# Nanobody design against a Mucilaginibacter RNA recognition motif

Target, an RNA recognition motif (RRM) from Mucilaginibacter: MAKLFVVGFSREMDEISLLELFTTYCTVGTLTIVRDQETNESRCFGFVTVLDPAGAKRAIEALDGIVIDGRTISVRLTGNETSQKQEPARPFSRKPDQGSKTQRAKRPRR

Starting nanobody, numbered sequentially along the chain: QVQLVESGGGLVQAGDSLRLSCAASGLTGSPSYSGWFRQAPGREREFVASIDKDGNRTYGTDSVKGRFAISRDNAKNTMYLQMNSLKPEDTAVYYCAARENPPNPGSKAYWGQGTQVTVSS

The two are predicted to dock like this:
Amino acid sequence: MAKLFVVGFSREMDEISLLELFTTYCTVGTLTIVRDQETNESRCFGFVTVLDPAGAKRAIEALDGIVIDGRTISVRLTGNETSQKQEPARPFSRKPDQGSKTQRAKRPRR
Amino acid sequence: QVQLVESGGGLVQAGDSLRLSCAASGLTGSPSYSGWFRQAPGREREFVASIDKDGNRTYGTDSVKGRFAISRDNAKNTMYLQMNSLKPEDTAVYYCAARENPPNPGSKAYWGQGTQVTVSS
């Protein structure tokens, strides 16, 4: 599971629209747009938890730098992966709800 | 043009169930994603649940997980939110939202007018 930081979208972006943007490239677990509690106005950034690690990379490659409604979107991995490596026991030993997971022969080296 | 109309809200007691409906009209195609949001007095609008265009994947906030279920009937172009084990903290105006398929970059989700759900203890 990877957590992405997303910034630069317009104040008009909503959770449904952002969700669709990401699910083109990855399996989304959760999605949050940060909003001002007093005004409910979007702060134009948010977080996306991605269930498939390969999907997180695809999403960054496809979406980082994309222009939507005249605004450049930035997508990057949060720093949690380095400091909080809480890997599942097996990366997909039981695969039931991993939509994009594929346990094909992985390259043993490299 | 595109209109979303919620129905099924009302006053119920804690522990009761309700099913909300969202009928869509005027879409040029089926929505790619549809979902429910809610807004309680004095709080920001909160994402509740969403479902993809095929009904294969659903997403939901933790506070309703296991109690609410989202589904859709594409033949009727209608989305549903089944709400079980309702609690007073579920009291809110519930809004449905949808986005066109294919999506237009820069476009926004369409919103309904909202339906009130009130859960008394």
């Amino acid at each position: 599971m990877a957590k992405l930081f997303v910034v630069g979208f317009s104040r008009e972006m909503d959770e449904i629209s952002l969700l669709e943007l990401f699910t083109t490239y990855c399996t989304v677990g959760t999605l949050t747009i940060v909003r001002d509690q007093e005004t409910n106005e979007s702060r134009c950034f948010g977080f996306v938890t991605v269930l498939d690690p390969a999907g997180a990379k695809r999403a960054i490659e496809a979406l980082d730098g994309i222009v939507i409604d005249g605004r450049t979107i930035s997508v990057r991995l949060t720093g949690n992966e380095t400091s909080q490596k809480q890997e599942p026991a097996r990366p997909f030993s039981r695969k039931p709800d991993q939509g994009s997971k594929t346990q094909r022969a992985k390259r043993p080296r490299r | 043009q595109v209109q979303l109309v919620e129905s099924g809200g009302g006053l119920v007691q804690a522990g009761d169930s309700l099913r909300l409906s969202c009928a869509a009209s005027g879409l040029t195609g089926s929505p790619s994603y549809s979902g429910w949001f809610r807004q309680a007095p004095g709080r920001e609008r909160e994402f509740v649940a969403s479902i993809d265009k095929d009904g294969n994947r659903t997403y939901g906030t933790d506070s309703v997980k296991g109690r609410f279920a989202i589904s859709r009937d594409n033949a009727k172009n209608t989305m549903y939110l089944q709400m079980n084990s309702l609690k007073p903290e579920d009291t809110a105006v519930y809004y449905c939202a949808a986005r066109e398929n294919p999506p237009n970059p820069g476009s926004k989700a369409y919103w309904g007018q909202g339906t009130q759900v009130t859960v008394s203890s």

All structures here were modelled rather than measured, so every effect on binding is a prediction.

## CDR1 and CDR3 at the target helix

The first design combined Y33H in CDR1 with R99Y and P103F in CDR3, and was predicted to bind far better than the start. H33 kept the tyrosine's hydrogen bond to target T23 and added one to E20, while giving up its packing along the helix. Y99 lay against target S17 and E20, where arginine had made a hydrogen bond and a salt bridge. F103 found no lasting partner.

The nanobody also shifted. Its R45 paired with target E15, and its F47 replaced Y59 against target L19 and V28. The gain may have come from this new seating, and no single change could be credited. All three were carried forward.

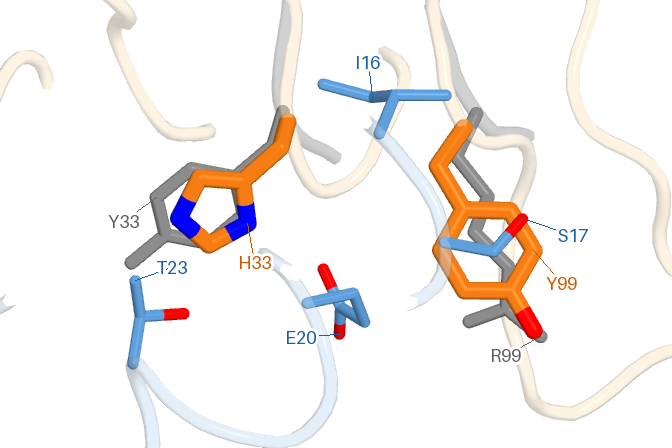
Y33H and R99Y near target I16, S17, E20 and T23, with old side chains gray, new ones orange and target residues blue. Only one of the repeated predictions is pictured each time, with dashes for its possible hydrogen bonds; the description keeps to bonds found in a majority of the models.

Next came Y99R, N101G, P102Y and P105K, all in CDR3, and predicted binding improved. P102 had only grazed target E20, whereas Y102 covered S17, E20, L21 and I68, and binder F103 now reached L21. The restored R99 rested on target S17, G101 and K105 made no steady contact, and binder H33 lost its bond to E20. Better cover of the hydrophobic L21 and I68 was a plausible reason for the gain. This became the best design so far.

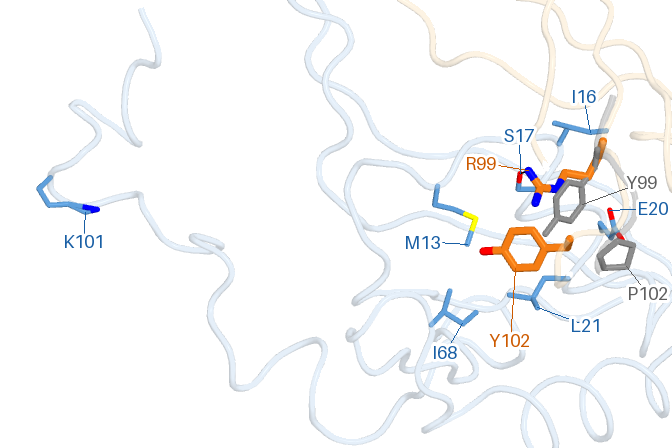
Y99R and P102Y beside target S17, E20, L21 and I68.

## The floor beneath target I16 and L19

With S34I, S50H, A98W and G101H, the modelled interaction got much weaker. No reliable complex emerged, so the new contacts were unknown. The small S34 and A98 had lain just within reach of target I16, and S50 of L19, so added bulk may have crowded the helix. The changes were dropped.

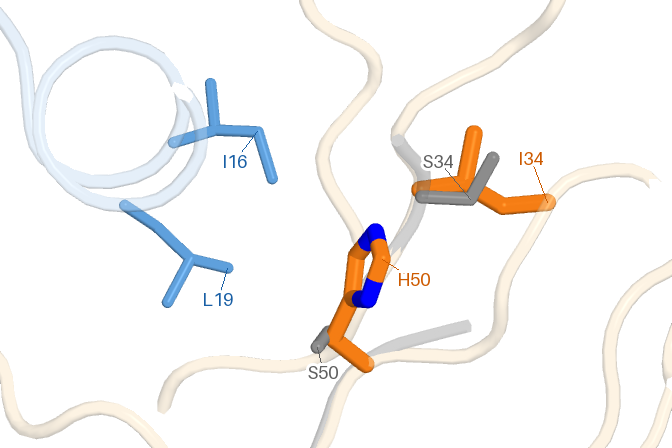
S50H and S34I overlaid on the earlier pose, near target I16 and L19.

S34G, A98G and F103L were also expected to hurt greatly, and were not kept. G34 still brushed target I16, but G98 no longer did, and L103 lost the phenylalanine's contact with L21. Binder Y102 left L21 too, and F47 left V28. New bonds from binder R99 to target E20 and from Y59 to the V28 backbone did not compensate, which suggested that the hydrophobic cover mattered.

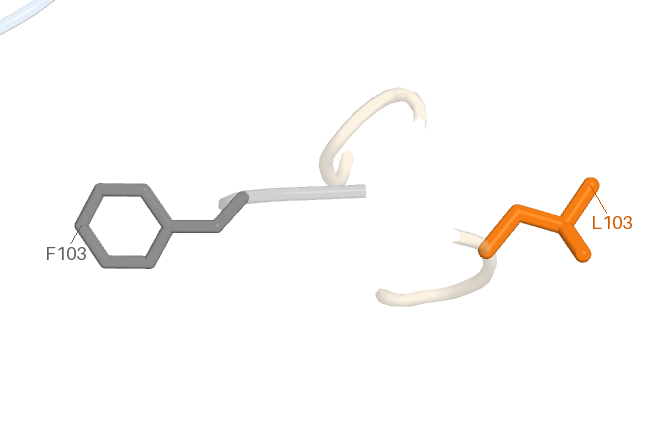
The F103L change in CDR3, with no target residue near enough to draw.

## CDR2 and its neighbors around target T23

The design with S32N in CDR1 and Y59R in CDR2 was predicted to bind worse, and was set aside. N32 lost the serine's hydrogen bond to target E20, while R59 reached T23 from a position that had lacked a steady contact. Binder R99 gained a salt bridge to E20, but Y102 again came off target L21, possibly the costlier event.

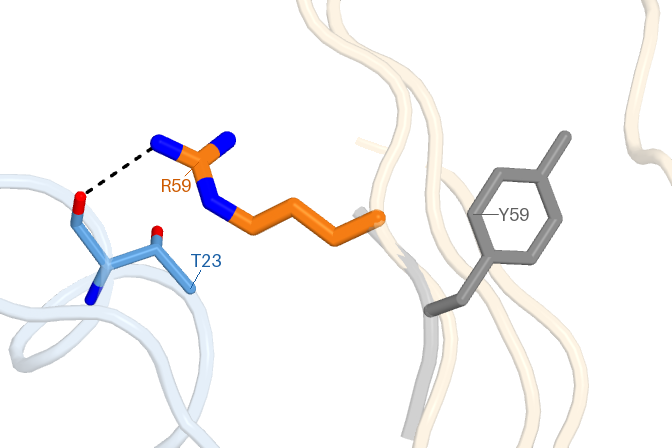
Y59R next to target T23.

Pairing S50Y in CDR2 with Y102P in CDR3 was computed to be favorable. Where serine had hardly reached target L19, Y50 lay across both L19 and T23, an aromatic ring suiting the leucine and the threonine's methyl group. Binder R57 formed hydrogen bonds to the target T23 side chain and the backbone of T23 and C26, although S32 lost its bond to E20.

P102 gave up the tyrosine's broad contact, but in this model binder F103 covered the same target residues: S17, E20, L21 and I68. The patch thus seemed to accept a ring from either position. Both changes were kept, making this the best design so far.

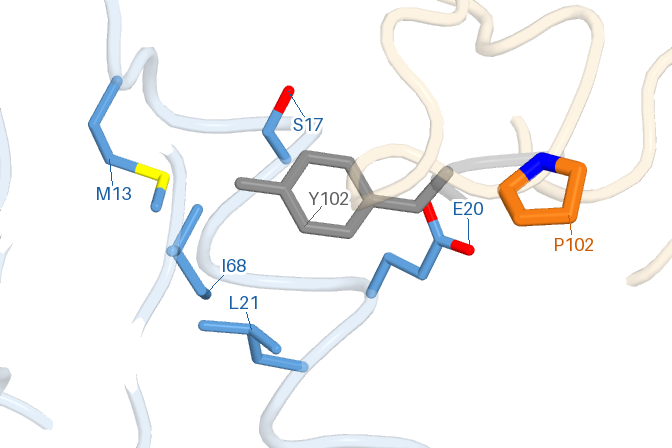
Y102P beside target S17, E20, L21 and I68.

Predicted binding fell sharply with Y50K and A109L, and the pair was discarded. The model could not place the nanobody with confidence. Lysine would have put a charge where the ring met target L19, and leucine would have enlarged a CDR3 residue at the edge of target D14, I16 and S17. Either could have been responsible.

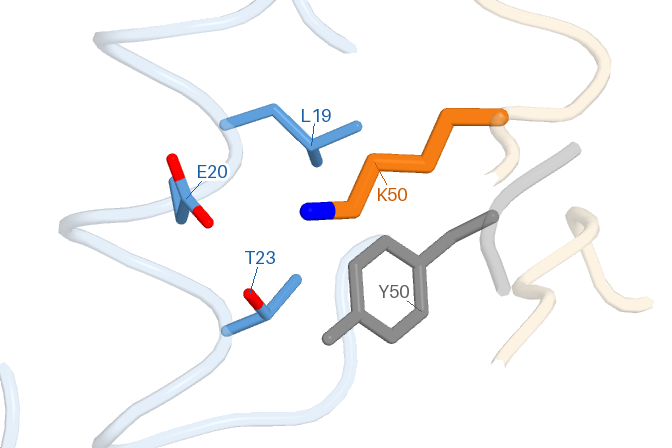
Y50K near target L19, E20 and T23.

## The target L21 and I68 patch and the helix beside it

H33Y, R57H and F103Y together made the modelled interaction much weaker. Y33 stayed against target E20 and added a hydrogen bond to T23, but the shorter H57 made none of arginine's bonds to T23 and C26. Y103 touched target M13, S17 and I68 while leaving E20 and L21. Binder F47 also lost its backbone bond to target L31, and Y59 its hold on T23 and T27. The CDR2 side appeared to have loosened, and the changes were dropped.

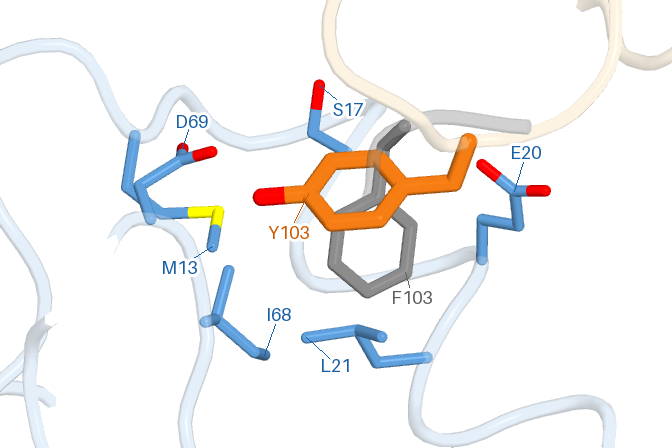
F103Y among target M13, S17, E20, L21 and I68.

A design carrying Y50W and F103I was predicted to bind far worse and was not kept. Locally little was lost: W50 still met target L19 and T23, and I103 kept S17, L21 and I68, exchanging E20 for M13. Farther away, binder F47 lost both its packing and its backbone bond with target L31, and R57 lost its bond to the T23 side chain. The altered shapes may have nudged the framework off the target strand.

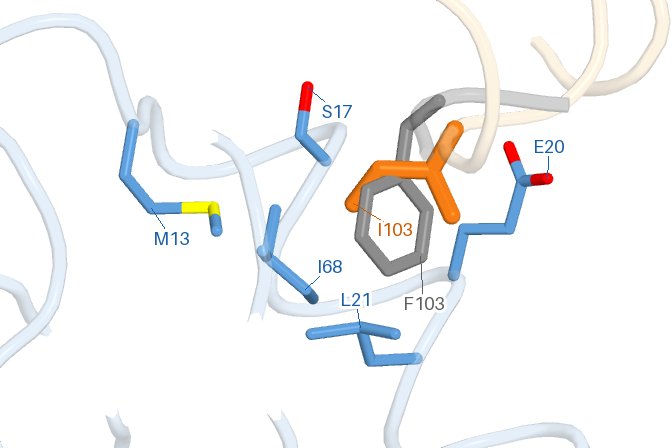
F103I against target M13, S17, L21 and I68.

The combination of H33R, Y50S and R99Y was computed to be strongly unfavorable, and was abandoned. It gave no dependable pose. The changes removed the ring over target L19 and T23, along with the arginine that, in the best design so far, bonded to S17 and paired with E20. Y99 had been part of the first design's gain, so any penalty from it presumably depended on its neighbors.

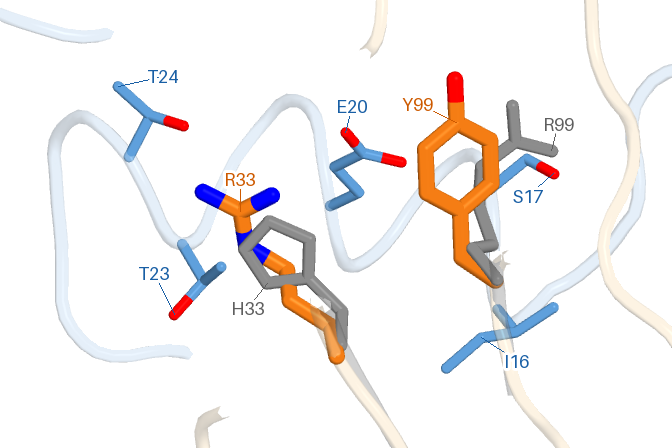
R99Y and H33R overlaid on the earlier pose, near target I16, S17, E20 and T23.

Y50I with P102L greatly reduced predicted binding, and neither was retained. I50 held target L19 but fell short of T23. L102 gained contact with target E20 and L21, including a hydrogen bond from its own backbone to E20, and binder S32 bonded to E20 again. However, binder F47 came away from target L31, and R57 lost the T23 backbone. Gains on the CDR3 side apparently could not offset these losses.

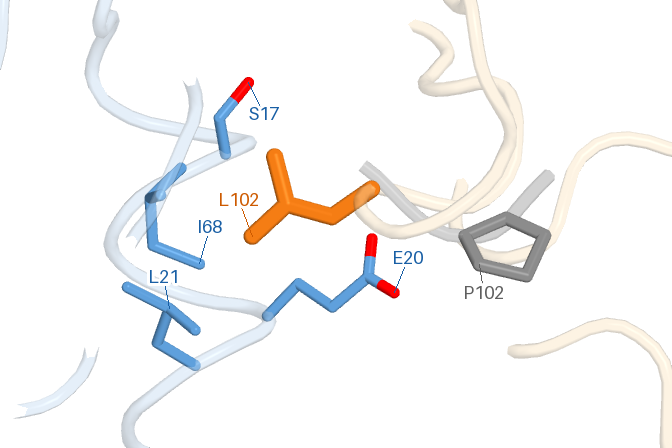
P102L near target S17, E20, L21 and I68.

## Around target S17 and E20

H33R and R99Y were next combined with S107L in CDR3, a set expected to hurt badly. Again no trustworthy complex formed, this time with Y50 intact. Binder S107 had made no steady contact, so suspicion fell on the changes facing target E20, though an effect of leucine on the loop remained possible. The set was dropped.

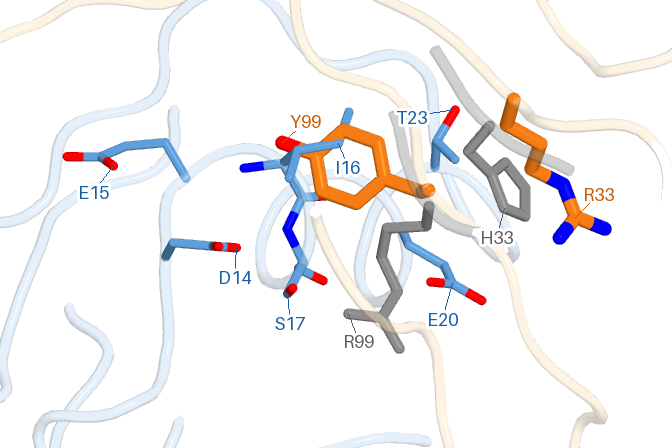
R99Y and H33R placed on the earlier pose, beside target I16, S17, E20 and T23.

For H33R with F103P, the prediction was much weaker binding, and the best design so far stood. R33 did form a salt bridge with target E20, but P103 only skimmed S17 and E20 and left L21 and I68 uncovered. Binder R45 lost its salt bridge to target E15, and Y59 moved its packing from V28 to T23. An extra charge pair seemed a poor exchange for the ring and the framework contact.

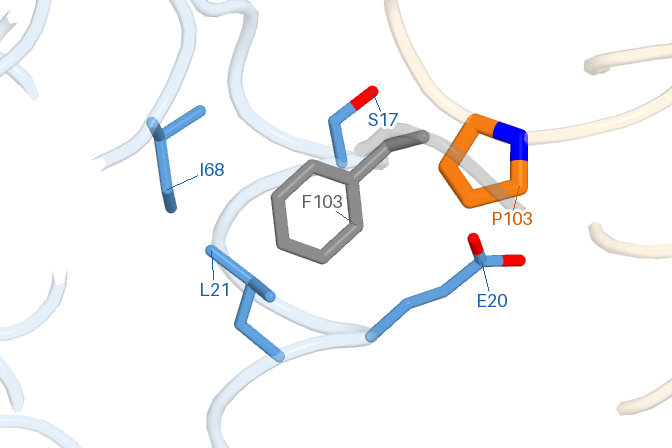
F103P near target S17, E20, L21 and I68.

## From target I16 to T27 and V28

S34G and Y59F were computed to be unfavorable together, and were not adopted. G34 grazed target I16 much as serine had. F59 stayed on target V28 but, lacking the hydroxyl, could not bond to T23, and it also left T27. Binder F47 lost its packing on target L31. The hydroxyl may have helped position CDR2, although the glycine's share was unknown.

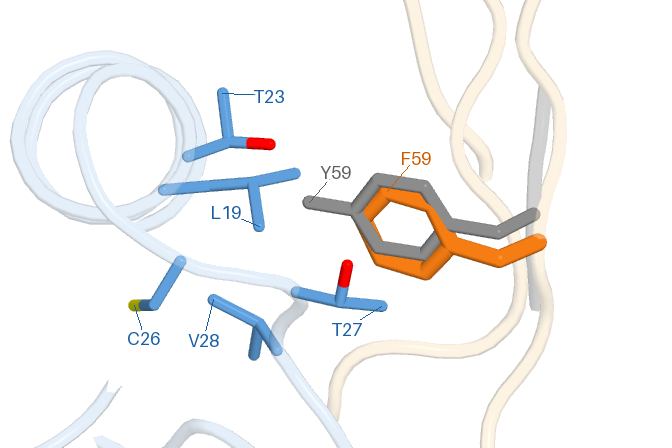
Y59F beside target T23, T27 and V28.

With G35R in CDR1 and A109I in CDR3, predicted binding was greatly reduced. The model found no convincing arrangement. Both original residues were small and close to target I16, so the larger side chains probably lacked room, however attractive the nearby acidic residues might have been to arginine. Both were discarded.

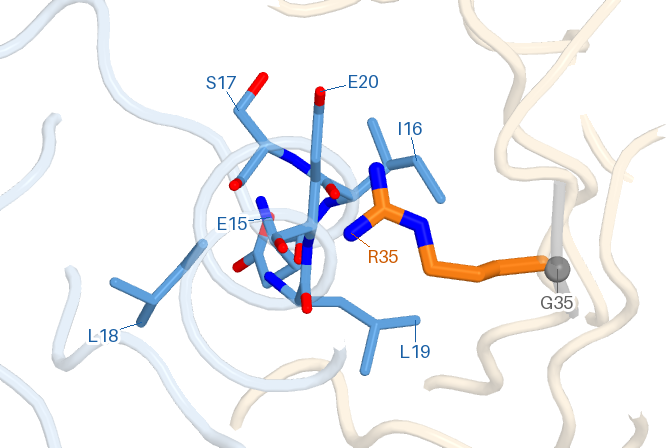
G35R overlaid on the earlier pose, near target E15, I16, L19 and E20.

The design with R57E, Y59S and R99K was predicted to bind far worse and was passed over. K99 reproduced arginine's contacts with target I16, S17 and E20, including the salt bridge. By contrast, E57 could not donate hydrogen bonds to the backbone carbonyls around target T23 and C26, and S59 only just reached V28. Binder T61 also lost its bond to the target G29 backbone. The contacts pointed to CDR2 as the likelier source of the loss.

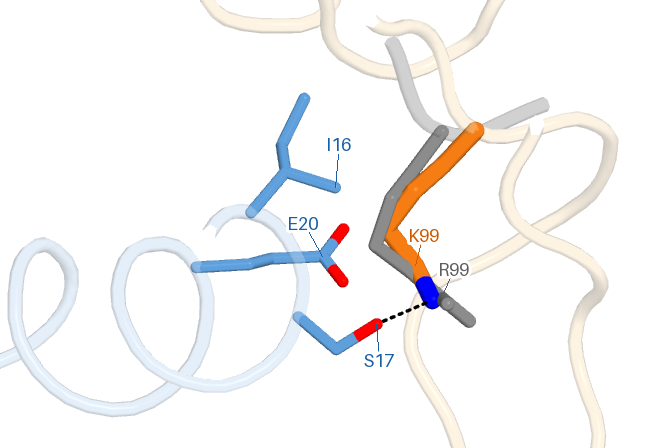
R99K against target I16, S17 and E20.

## The CDR3 base and the middle of the helix

S34T, A97G, R99Y and G101P made the modelled interaction far weaker, and none was carried forward. No pose was reliable enough to interpret. A97 had supplied a methyl group against target I16 and R99 the salt bridge to E20, and both were removed. Proline in place of glycine may also have restricted the loop.

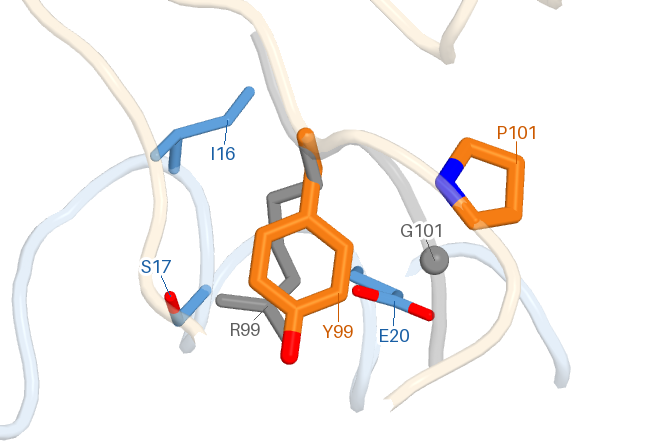
R99Y and G101P overlaid on the earlier pose, near target I16, S17 and E20.

H33G, S34G, Y50D and R99S were likewise expected to hurt severely, and were dropped. The complex could not be modelled with confidence. These changes stripped away side chains covering target I16, L19, E20 and T23. They also removed a positive charge and added a negative one facing an already acidic helix, which probably compounded the loss.

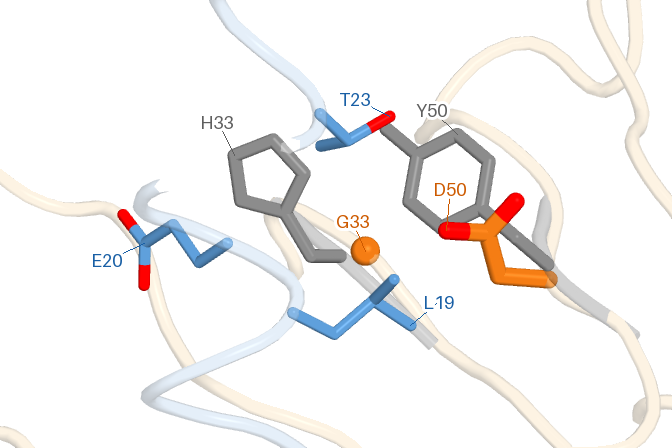
Y50D and H33G placed on the earlier pose, near target L19, E20 and T23.

Prolines at two contact positions, R57P and F103P, were computed to be highly unfavorable. P57 lost arginine's hydrogen bonds to target T23 and C26, while P103 still met S17, E20 and L21 but not I68. Binder F47 separated from target L31, and Y59 lost its bond to T23. New contacts from binder H33 to target E20 and from T61 to L51 were apparently insufficient, and the changes were not kept.

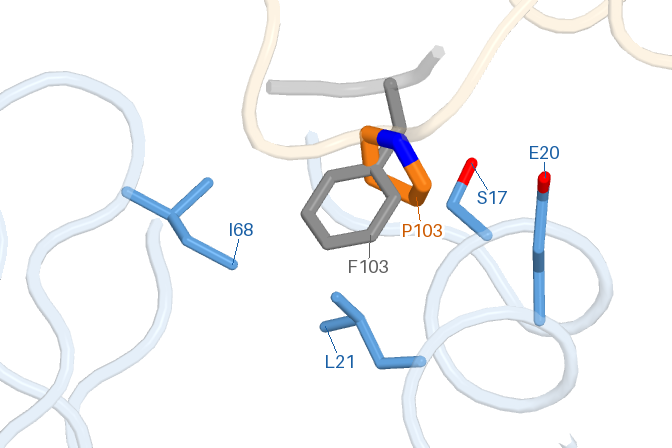
F103P beside target S17, E20, L21 and I68.

## The final design

The best design overall was the one reached with S50Y and Y102P. It differed from the start by Y33H, S50Y, N101G, P103F and P105K, with positions 99 and 102 back at their original residues. It was predicted to bind far better than the start, and its interface was modelled with confidence.

Final nanobody: QVQLVESGGGLVQAGDSLRLSCAASGLTGSPSHSGWFRQAPGREREFVAYIDKDGNRTYGTDSVKGRFAISRDNAKNTMYLQMNSLKPEDTAVYYCAAREGPFNKGSKAYWGQGTQVTVSS

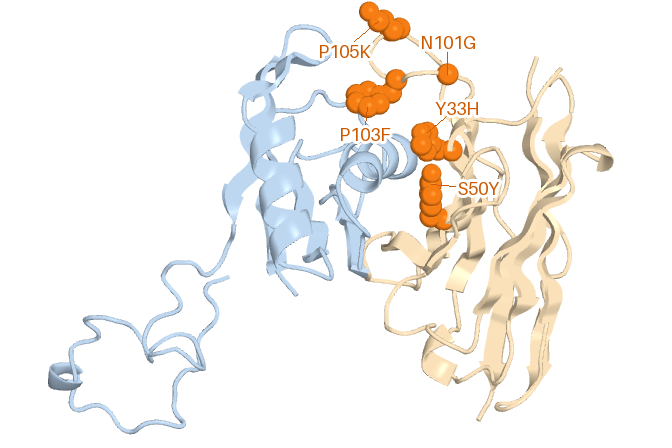
The whole final complex, with the target pale blue, the binder pale orange and side chains that differ from the start as orange spheres.

## What the target wants from a binder

The predictions favored aromatic cover along the target helix: binder Y50 over L19 and T23, and F103 over L21 and I68. Around these, they favored hydrogen bond donors at binder R57 and Y59 for the target T23 and C26 region, and H33 and a positively charged residue 99 beside target E20. Most changes were tested in groups, so these preferences were inferred.

The framework carried much of the modelled interface. Binder F47 lay on target L19, V28 and L31 and bonded to the L31 backbone, a contact lost in several designs with weaker predicted binding. Binder R45 paired with target E15, while F37, A97 and W111 surrounded I16.

The predictions argued against bulky side chains at binder positions 34, 35, 98 and 109 near target I16, against charge at 50, and against replacing R57 or F103. They also gave no support for adding a salt bridge to target E20 at the expense of hydrophobic cover or framework contact.